# Nanobody mutations against PHIKZ010

Target, PHIKZ010: MTTFLTFKSDEDLEKEAIRRARAIMGFRGDRDAATRQVCINPVRGKDYRNWLSHSATWKDGNIVVDEDSLIELARAIIDETYLHDM

Starting nanobody, numbered sequentially along the chain: QVQLVESGGGLVQAGGSLRLSCTASGRTFRLSVMAWFRQAPGKERDRVSAIGSVLGKTWYHDSVKGRFTISRDNAKNTVYLQMNSLKPEDTAVYYCAARDSSRYPGPGVYDYWGQGTQVTVSS

Predicted structure:
């Protein structure tokens, strides 16, 4: 089953990806460190678009992306948050 | 699913520079982290540097900080390691590695590895 999410801007997409990354990390007990690292260096618009280029549609001022691709983006944010431990 | 090919290794005198390249092919859009490792004969493979695909965060082992610079060209699916002020102890086979974001996040796991490129630094 494919669920699609719609965003009005790159900023709204970024906020949701970060929110999901924080939720995943909170489930695993790493919330404080991960949240601070993710909030410190957002890379707005560049690599988010490239990361989702396979899955997202950018038209009419809207961004439409399947939920699985957004979850994968959240996981990538987590990986970067823990770059020191990898 | 993903193939990594390193290039740019060779023989260089101490104090010299080399630039390594790692080009990814296949389903590269899901690679969350790319990294350089190195292994000298008889030693463990150690991570030298890493770069993230979303935020652009970088990491360097203390032994190379200030001398090596990692960078990424997403259009070419290529990661570079600029190695300056090379020392004989930098002599090793250098490997490119990549992490697939589709897996459950956890430390130290790299899903894809290159075949390696030899770097030799002479006195």
């Amino acid at each position: 089953m494919t669920t699609f999410l719609t965003f009005k801007s790159d900023e709204d997409l970024e906020k949701e990806a970060i929110r999901r990354a924080r939720a995943i990390m909170g489930f695993r007990g790493d919330r404080d460190a991960a949240t601070r690292q993710v909030c410190i260096n957002p890379v707005r618009g560049k690599d988010y678009r490239n990361w989702l280029s396979h899955s997202a549609t950018w038209k009419d001022g809207n961004i439409v992306v399947d939920e699985d691709s957004l979850i994968e983006l959240a996981r990538a944010i987590i990986d970067e948050t823990y770059l020191h431990d990898m | 699913q993903v193939q990594l090919v390193e290039s740019g290794g060779g023989l260089v005198q101490a104090g010299g520079s080399l630039r390594l390249s790692c080009t990814a092919s296949g389903r590269t859009f899901r690679l969350s982290v790319m990294a350089w490792f190195r292994q000298a004969p008889g030693k463990e493979r150690d991570r030298v540097s890493a770069i993230g695909s979303v935020l652009g965060k970088t990491w360097y082992h203390d032994s190379v900080k200030g001398r090596f610079t990692i960078s990424r060209d997403n259009a070419k699916n290529t990661v570079y390691l600029q190695m300056n002020s090379l020392k004989p102890e930098d002599t090793a086979v250098y490997y490119c590695a990549a992490r697939d974001s589709s897996r459950y996040p956890g430390p130290g796991v790299y899903d894809y590895w290159g075949q390696g490129t030899q770097v030799t630094v002479s006195s």

All structures and outcomes here are model predictions, and none has been checked by experiment.

## Trial 1: F to N at position 29, S to D at 101, G to L at 108

Binder F29 in CDR1 rests on target H54. In CDR3, S101 lies against target W51 and A76, and G108 grazes target D85 and M86. Predicted binding is weaker, so the starting design remains the template, the best design so far.

N29 only brushes target E72, D101 moves to target R75, and L108 meets target R28 and M86. Binder R30 loses its salt bridge to E72 and sits near the like-charged R75, which may outweigh the leucine's added packing.

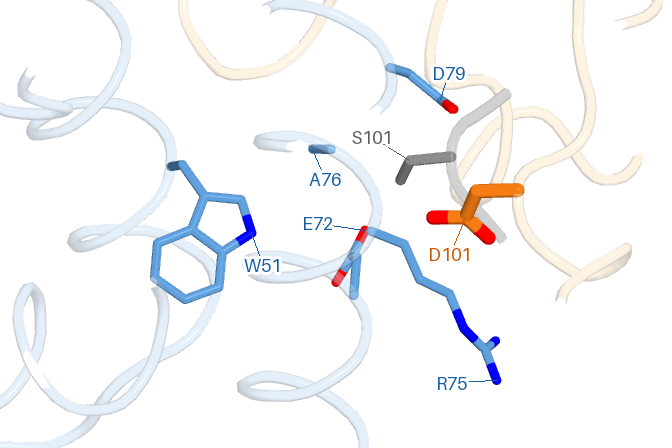
S to D at position 101 near target W51, R75 and A76, with old side chains gray, new ones orange and target residues blue. The close-ups each come from a single predicted structure, whose polar contacts are dashed; the discussion ignores those that don't recur across predictions.

## Trial 2: F to S at position 29, V to I at 54, L to F at 55

Binder F29 touches target H54. In CDR2, V54 contacts target Y48, W51 and L73, and L55 contacts target P42 and E80. The mutations are predicted to improve binding, and this design becomes the template.

S29 makes little contact. I54 sits on target W51, L73 and A76 and forms a backbone hydrogen bond with target D47, while F55 reaches target V43 and K46. Both keep their backbone bonds to E80. The larger hydrophobic side chains probably fill this largely nonpolar surface better, though no mutation is tested alone.

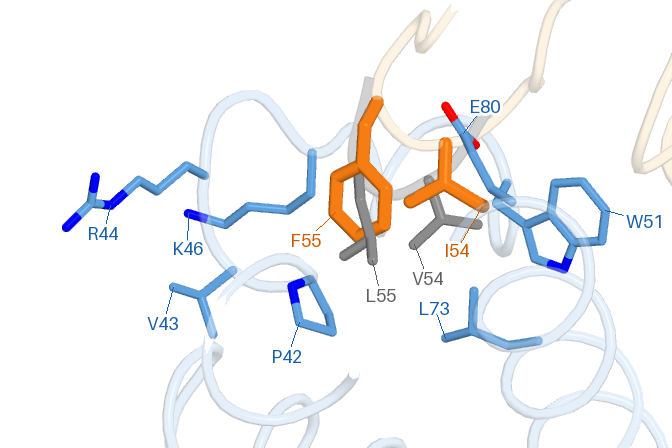
V to I at position 54 and L to F at 55, with target V43, K46, W51, L73 and E80.

## Trial 3: R to W at position 30, G to E at 52, P to A at 107

Binder R30 in CDR1 forms a salt bridge with target E72 and hydrogen bonds to target S55, S69 and the W51 backbone. G52 in CDR2 skims target E80 and L83, and P107 in CDR3 skims target D85 and M86. Predicted binding is far weaker, and the template stays.

No reliable pose emerges, so there are no new contacts to read. Tryptophan cannot replace the salt bridge, and E52 may crowd or repel target E80.

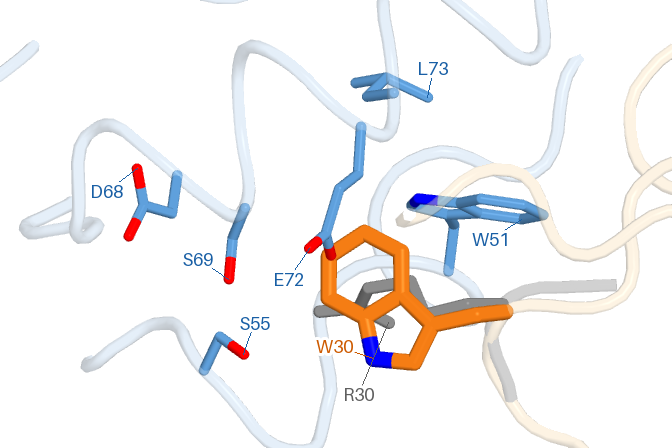
R to W at position 30, laid onto the template's pose, near target W51, S55, S69 and E72.

## Trial 4: R to N at position 30, I to A at 54, P to E at 107

Binder R30 pairs with target E72, I54 covers target W51, L73 and A76, and P107 lies at the edge of target D85 and M86. This variant is predicted to bind more weakly and is dropped.

N30 and E107 hardly engage the target. A54 touches target A76 and I77 but leaves W51 and L73, and binder S53 loses its backbone bond to target E80. Shorter side chains at 30 and 54 plausibly cost both polar contacts and hydrophobic burial.

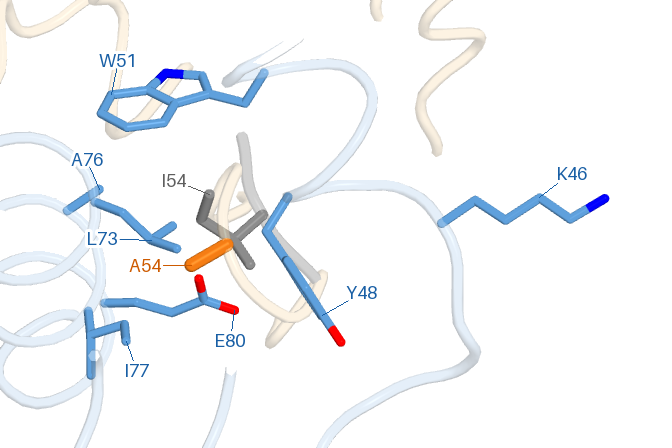
I to A at position 54, with target W51, L73, A76 and I77.

## Trial 5: F to L at position 55, R to Y at 99, Y to G at 104

Binder F55 contacts target V43, K46 and E80. In CDR3, R99 forms a salt bridge with target D79 and touches M86, while Y104 leans on target R28 and R75. The set is predicted to impair binding, leaving the template unchanged.

L55 trades K46 for I77, Y99 touches D79 without pairing charges, and G104 has no lasting contact. Binder R30 also leaves target W51 and S55. The cost may be spread across these losses.

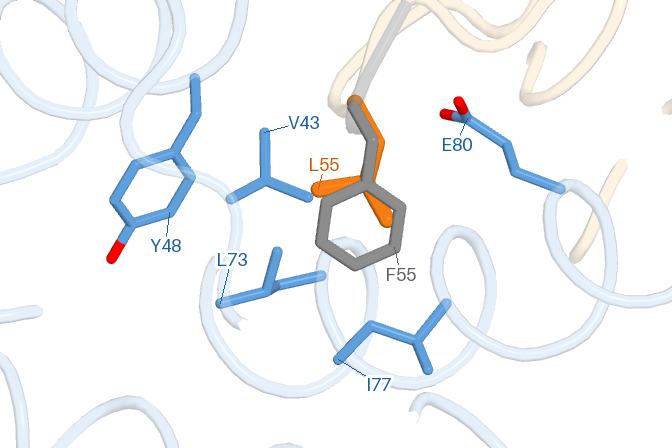
F to L at position 55, with the old binder laid onto the new pose, near target V43, I77 and E80.

## Trial 6: S to R at position 32, S to G at 53, R to Y at 99

Binder S32 in CDR1 touches target A76 and hydrogen-bonds to target D79, the salt-bridge partner of binder R99. S53 in CDR2 bonds to target E80 through its backbone. Predicted binding falls sharply, and the template is kept.

R32 takes over the D79 salt bridge, Y99 rests on target M86, and G53 keeps the E80 bond. R32 also presses against target R75, so repulsion may contribute, but the contacts do not fully explain so large a drop.

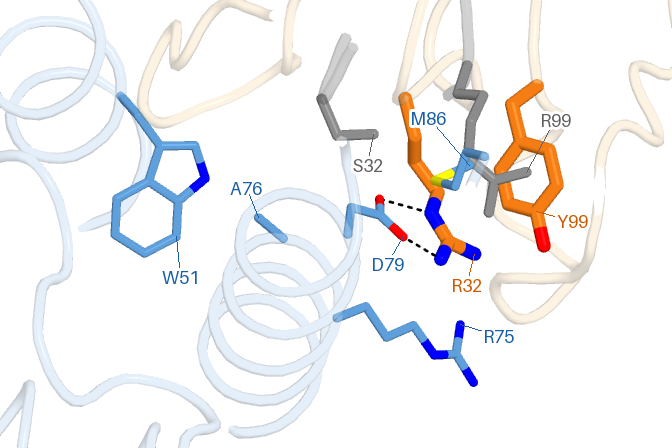
S to R at position 32 and R to Y at 99, with target R75, A76, D79 and M86.

## Trial 7: V to K at position 33, A to N at 50, R to M at 99

Binder V33 in CDR1 contacts target D79 and L83, A50 in CDR2 also touches L83, and R99 pairs with D79. The variant is predicted to bind much more weakly and is set aside.

The model cannot place it with confidence. Charged and polar groups probably suit the hydrophobic L83 poorly, and methionine cannot form the salt bridge.

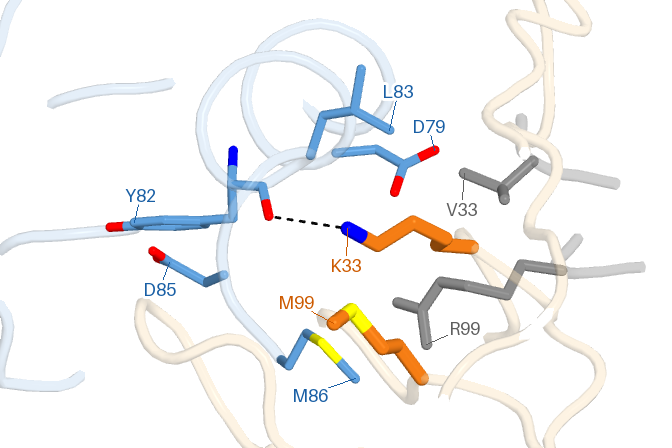
V to K at position 33 and R to M at 99, near target D79, L83 and M86.

## Trial 8: R to W at position 30, G to S at 56, T to I at 58

Binder R30 makes its polar contacts around target E72. In CDR2, the G56 backbone bonds to target E80, and T58 grazes target L83. Predicted binding is weaker, so none of these carries forward.

S56 and I58 behave like the residues they replace. W30 merely lies against E72, making the lost arginine bonds the likeliest cost. A pose survives here, which suggests that W30 alone does not account for trial 3.

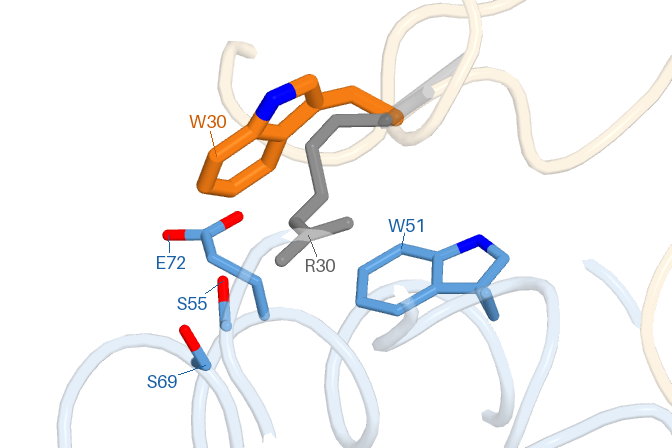
R to W at position 30, with target W51, S55, S69 and E72.

## Trial 9: R to S at position 30, G to R at 108, Y to P at 110

Binder R30 pairs with target E72. In CDR3, G108 skims target D85 and M86, and Y110 rests on M86. Together the mutations are predicted to impair binding, and the template stands.

R108 gains a salt bridge with D85 and contact with target Y82, and P110 stays on M86. S30 scarcely reaches E72, however, and binder framework residue R47 loses its bond to the target L83 backbone. The new salt bridge apparently fails to compensate.

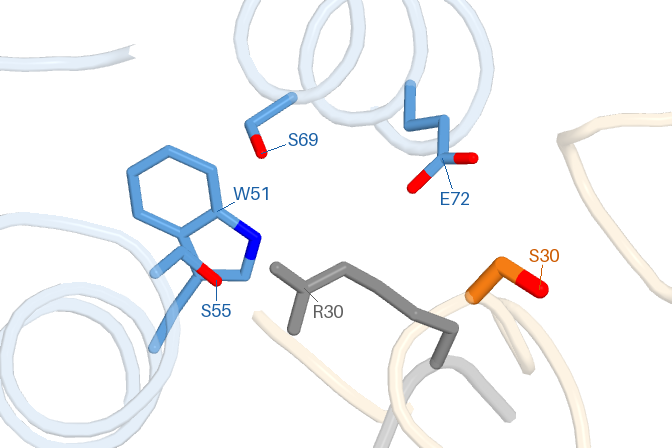
R to S at position 30, near target W51, S55, S69 and E72.

## Trial 10: F to K at position 55, S to K at 101, G to L at 108

Binder F55 lies on target V43, K46 and E80. S101 touches target W51 and hydrogen-bonds with target E72 and R75, while G108 is just within reach of target D85 and M86. Predicted binding is much weaker, and the variant is discarded.

K101 forms a salt bridge with E72, and L108 meets target D79 and M86. K55 keeps its backbone bond to E80 but packs only against V43, and binder R30 leaves target W51 and S55. Replacing an aromatic ring with a positive charge near target K46 is a plausible cause.

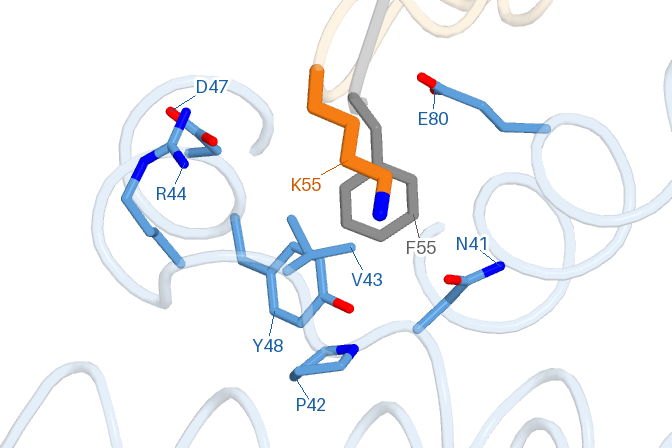
F to K at position 55, with target V43, Y48 and E80.

## Trial 11: A to V at position 50, I to W at 54, Y to E at 104

Binder A50 touches target L83, I54 covers target W51, L73 and A76, and Y104 lies on target R28 and R75. This design is predicted to bind more weakly than the template, which is retained.

V50 finds no new partner, and E104 only brushes R75 despite its opposite charge. W54 keeps L73 but leaves W51 and A76 for target E14, Y48 and I77. Tryptophan may be too bulky for the space isoleucine occupies.

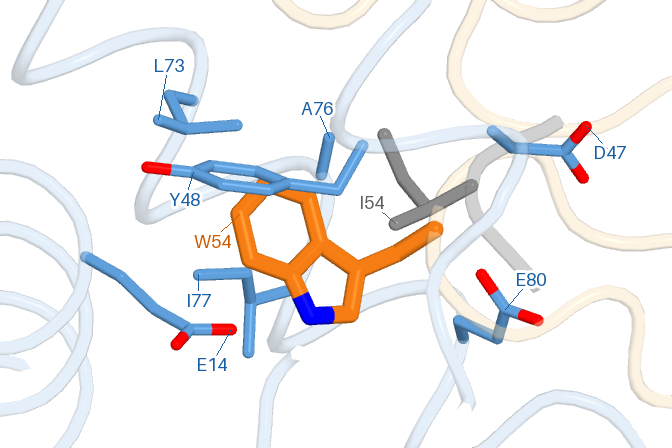
I to W at position 54, with target E14, Y48, L73, A76 and I77.

## Trial 12: S to N at position 29, A to V at 50, S to Q at 101

Binder S29 grazes target W51 and H54, A50 touches target L83, and S101 contacts W51 and bonds with target E72 and R75. These mutations are predicted to impair binding severely and are not kept.

N29 has no stable partner, V50 stays on L83, and Q101 touches E72 without the serine's hydrogen bonds. Binder R30 again leaves target W51 and S55. A longer side chain may fit poorly at 101, although the size of the loss is hard to explain.

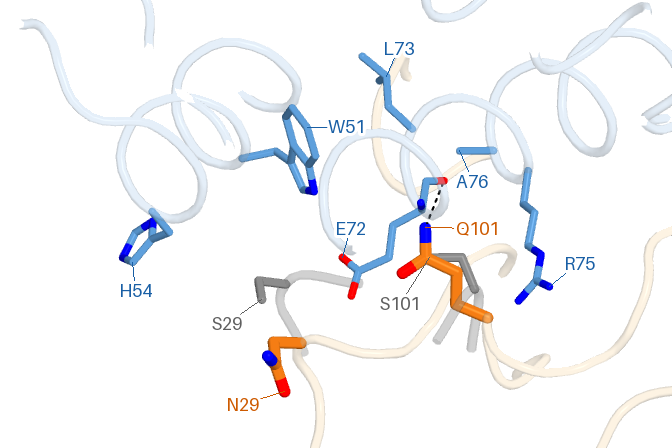
S to Q at position 101 and S to N at 29, near target W51, H54, E72 and R75.

## Trial 13: A to L at position 50, K to M at 57, P to A at 107

Binder A50 touches target L83. K57 in CDR2 lies on target E80 and L83 and bonds to E80 and the T81 backbone, while P107 skims target D85 and M86. Predicted binding is stronger, and this becomes the template.

The pose shifts. L50 spans L83 and M86, a reach valine lacks, and binder V33 also gains M86. M57 lies against target K46 and keeps the backbone bond to E80, while A107 stays peripheral. Better hydrophobic packing and removal of a positive charge near K46 may both help. Binder R30 leaves target W51 and S55 here too, so that loss need not be decisive.

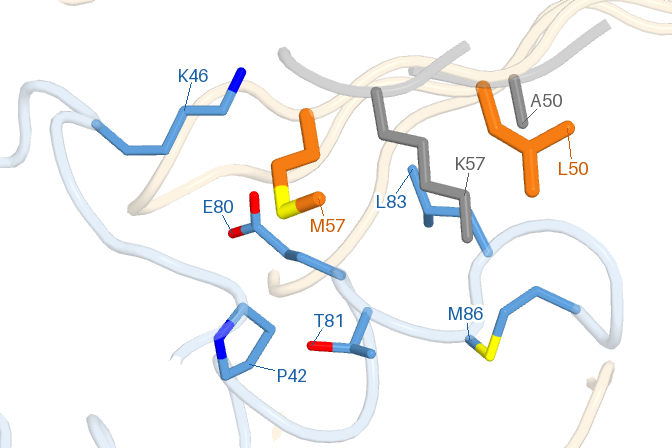
K to M at position 57 and A to L at 50, with target K46, E80, L83 and M86.

## Trial 14: S to K at position 53, F to I at 55, R to E at 99

Binder S53 bonds to target E80, and R99 pairs with target D79. F55 now nestles among target V43, K46, Y48, L73, A76, I77 and E80. The variant is predicted to bind far more weakly, so the template holds.

Its placement is too uncertain to show contacts. Isoleucine probably underfills the phenylalanine's pocket and E99 may repel D79, while the role of K53 is unclear.

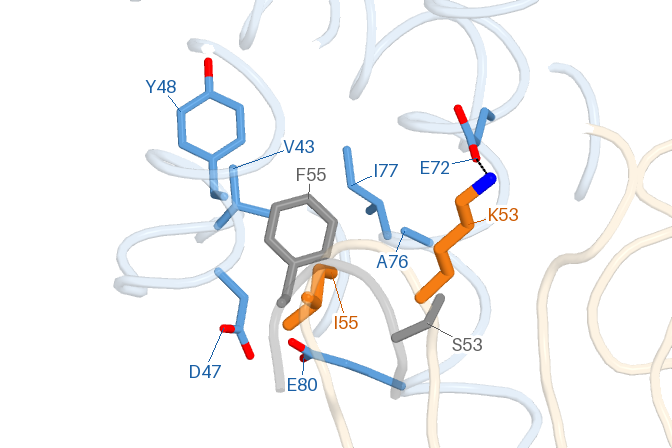
F to I at position 55 and S to K at 53, near target V43, Y48, I77 and E80.

## Trial 15: S to E at position 53, G to F at 56, Y to Q at 110

Binder S53 and G56 bond to target E80 through their backbones, and Y110 hydrogen-bonds to the target M86 backbone. The design is predicted to bind more tightly and takes over as the template.

E53 and F56 keep the E80 bonds without adding packing, and Q110 makes no steady contact. Binder R30 regains its salt bridge with target E72, while R99 loses its own with target D79. These contacts do not clearly explain the gain.

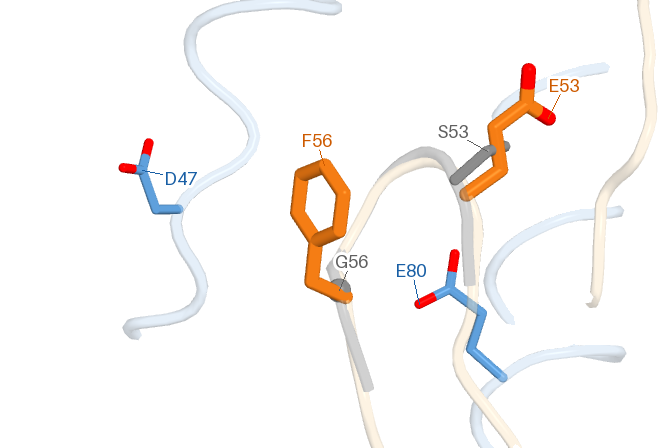
G to F at position 56 and S to E at 53, with target D47 and E80.

## Trial 16: A to S at position 35, F to M at 55, F to L at 56

Binder A35 in CDR1 grazes target M86, F55 fills the pocket around target V43, Y48, L73 and I77, and the F56 backbone bonds to target E80. Predicted binding weakens greatly, and the template is unchanged.

No dependable pose is found. F55 has the most packing to lose, so the flexible methionine is the leading suspect, though the other mutations may contribute.

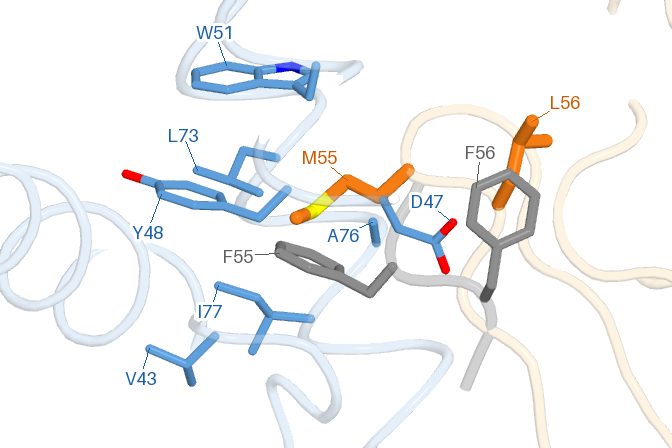
F to M at position 55 and F to L at 56, near target V43, Y48, L73 and I77.

## Trial 17: L to A at position 50, I to V at 54, M to K at 57

Binder L50 covers target L83 and M86, I54 touches target W51, E72 and A76, and M57 lies on target K46 and E80. Restoring the starting residues is predicted to impair binding heavily, so the template stays.

A50 loses M86, V54 loses E72, and both K57 and binder F55 are out of contact with K46. The backbone bonds from 54 and 57 to E80 persist, suggesting that these side chains matter as a group for their packing.

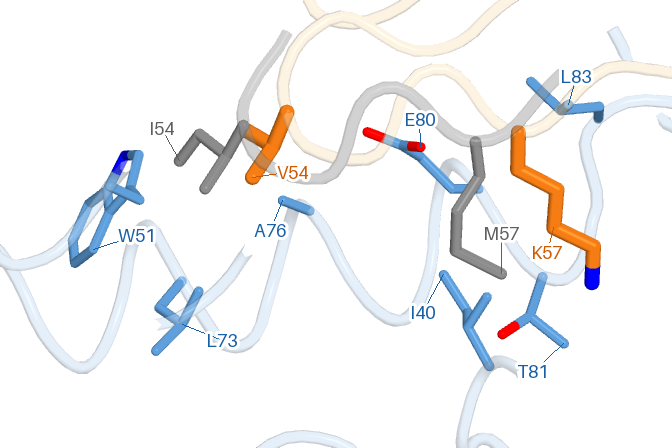
I to V at position 54 and M to K at 57, with target W51, A76, E80 and L83.

## The final design and what the predictions favor

The best design comes from trial 15 and carries the mutations of trials 2, 13 and 15. It is predicted to bind far more tightly than the start, with a confidently modelled interface.

Final sequence: QVQLVESGGGLVQAGGSLRLSCTASGRTSRLSVMAWFRQAPGKERDRVSLIGEIFFMTWYHDSVKGRFTISRDNAKNTVYLQMNSLKPEDTAVYYCAARDSSRYPGAGVQDYWGQGTQVTVSS

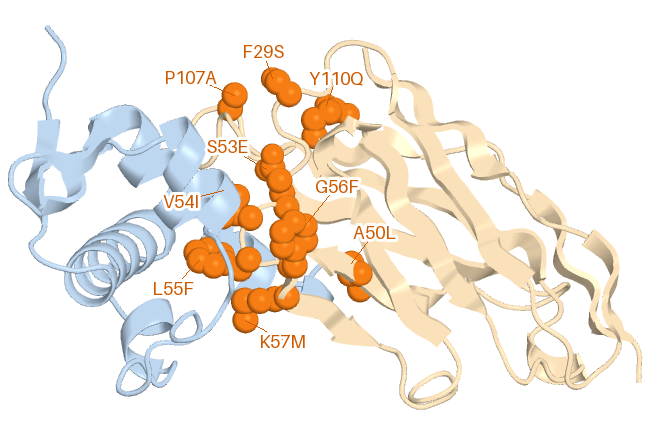
The final complex, with the target pale blue, the binder pale orange and side chains that differ from the start as orange spheres.

The predictions favor a CDR2 whose backbone, from 53 to 57, hydrogen-bonds to target E80 while hydrophobic side chains fill the surrounding surface. That means phenylalanine at 55 in the pocket lined by target V43, Y48, L73 and I77, mid-sized isoleucine at 54 against target W51 and A76, and methionine at 57 beside target K46.

A second hydrophobic patch, target L83 and M86, suits binder L50 and V33, with binder F37, W59 and R99 alongside and R47 bonding to the target backbone at H84 and M86. At the polar edge, the predictions favor arginine at 30 for target E72 and a small serine at 101, which finally bonds to target D79.

They disfavor replacing F55 or R30, shrinking or greatly enlarging I54, putting polar groups against target L83, and adding positive charge near target K46 or R75. A new salt bridge does not rescue designs that lose contacts elsewhere. Because the mutations come in groups, these preferences are inferences about each position.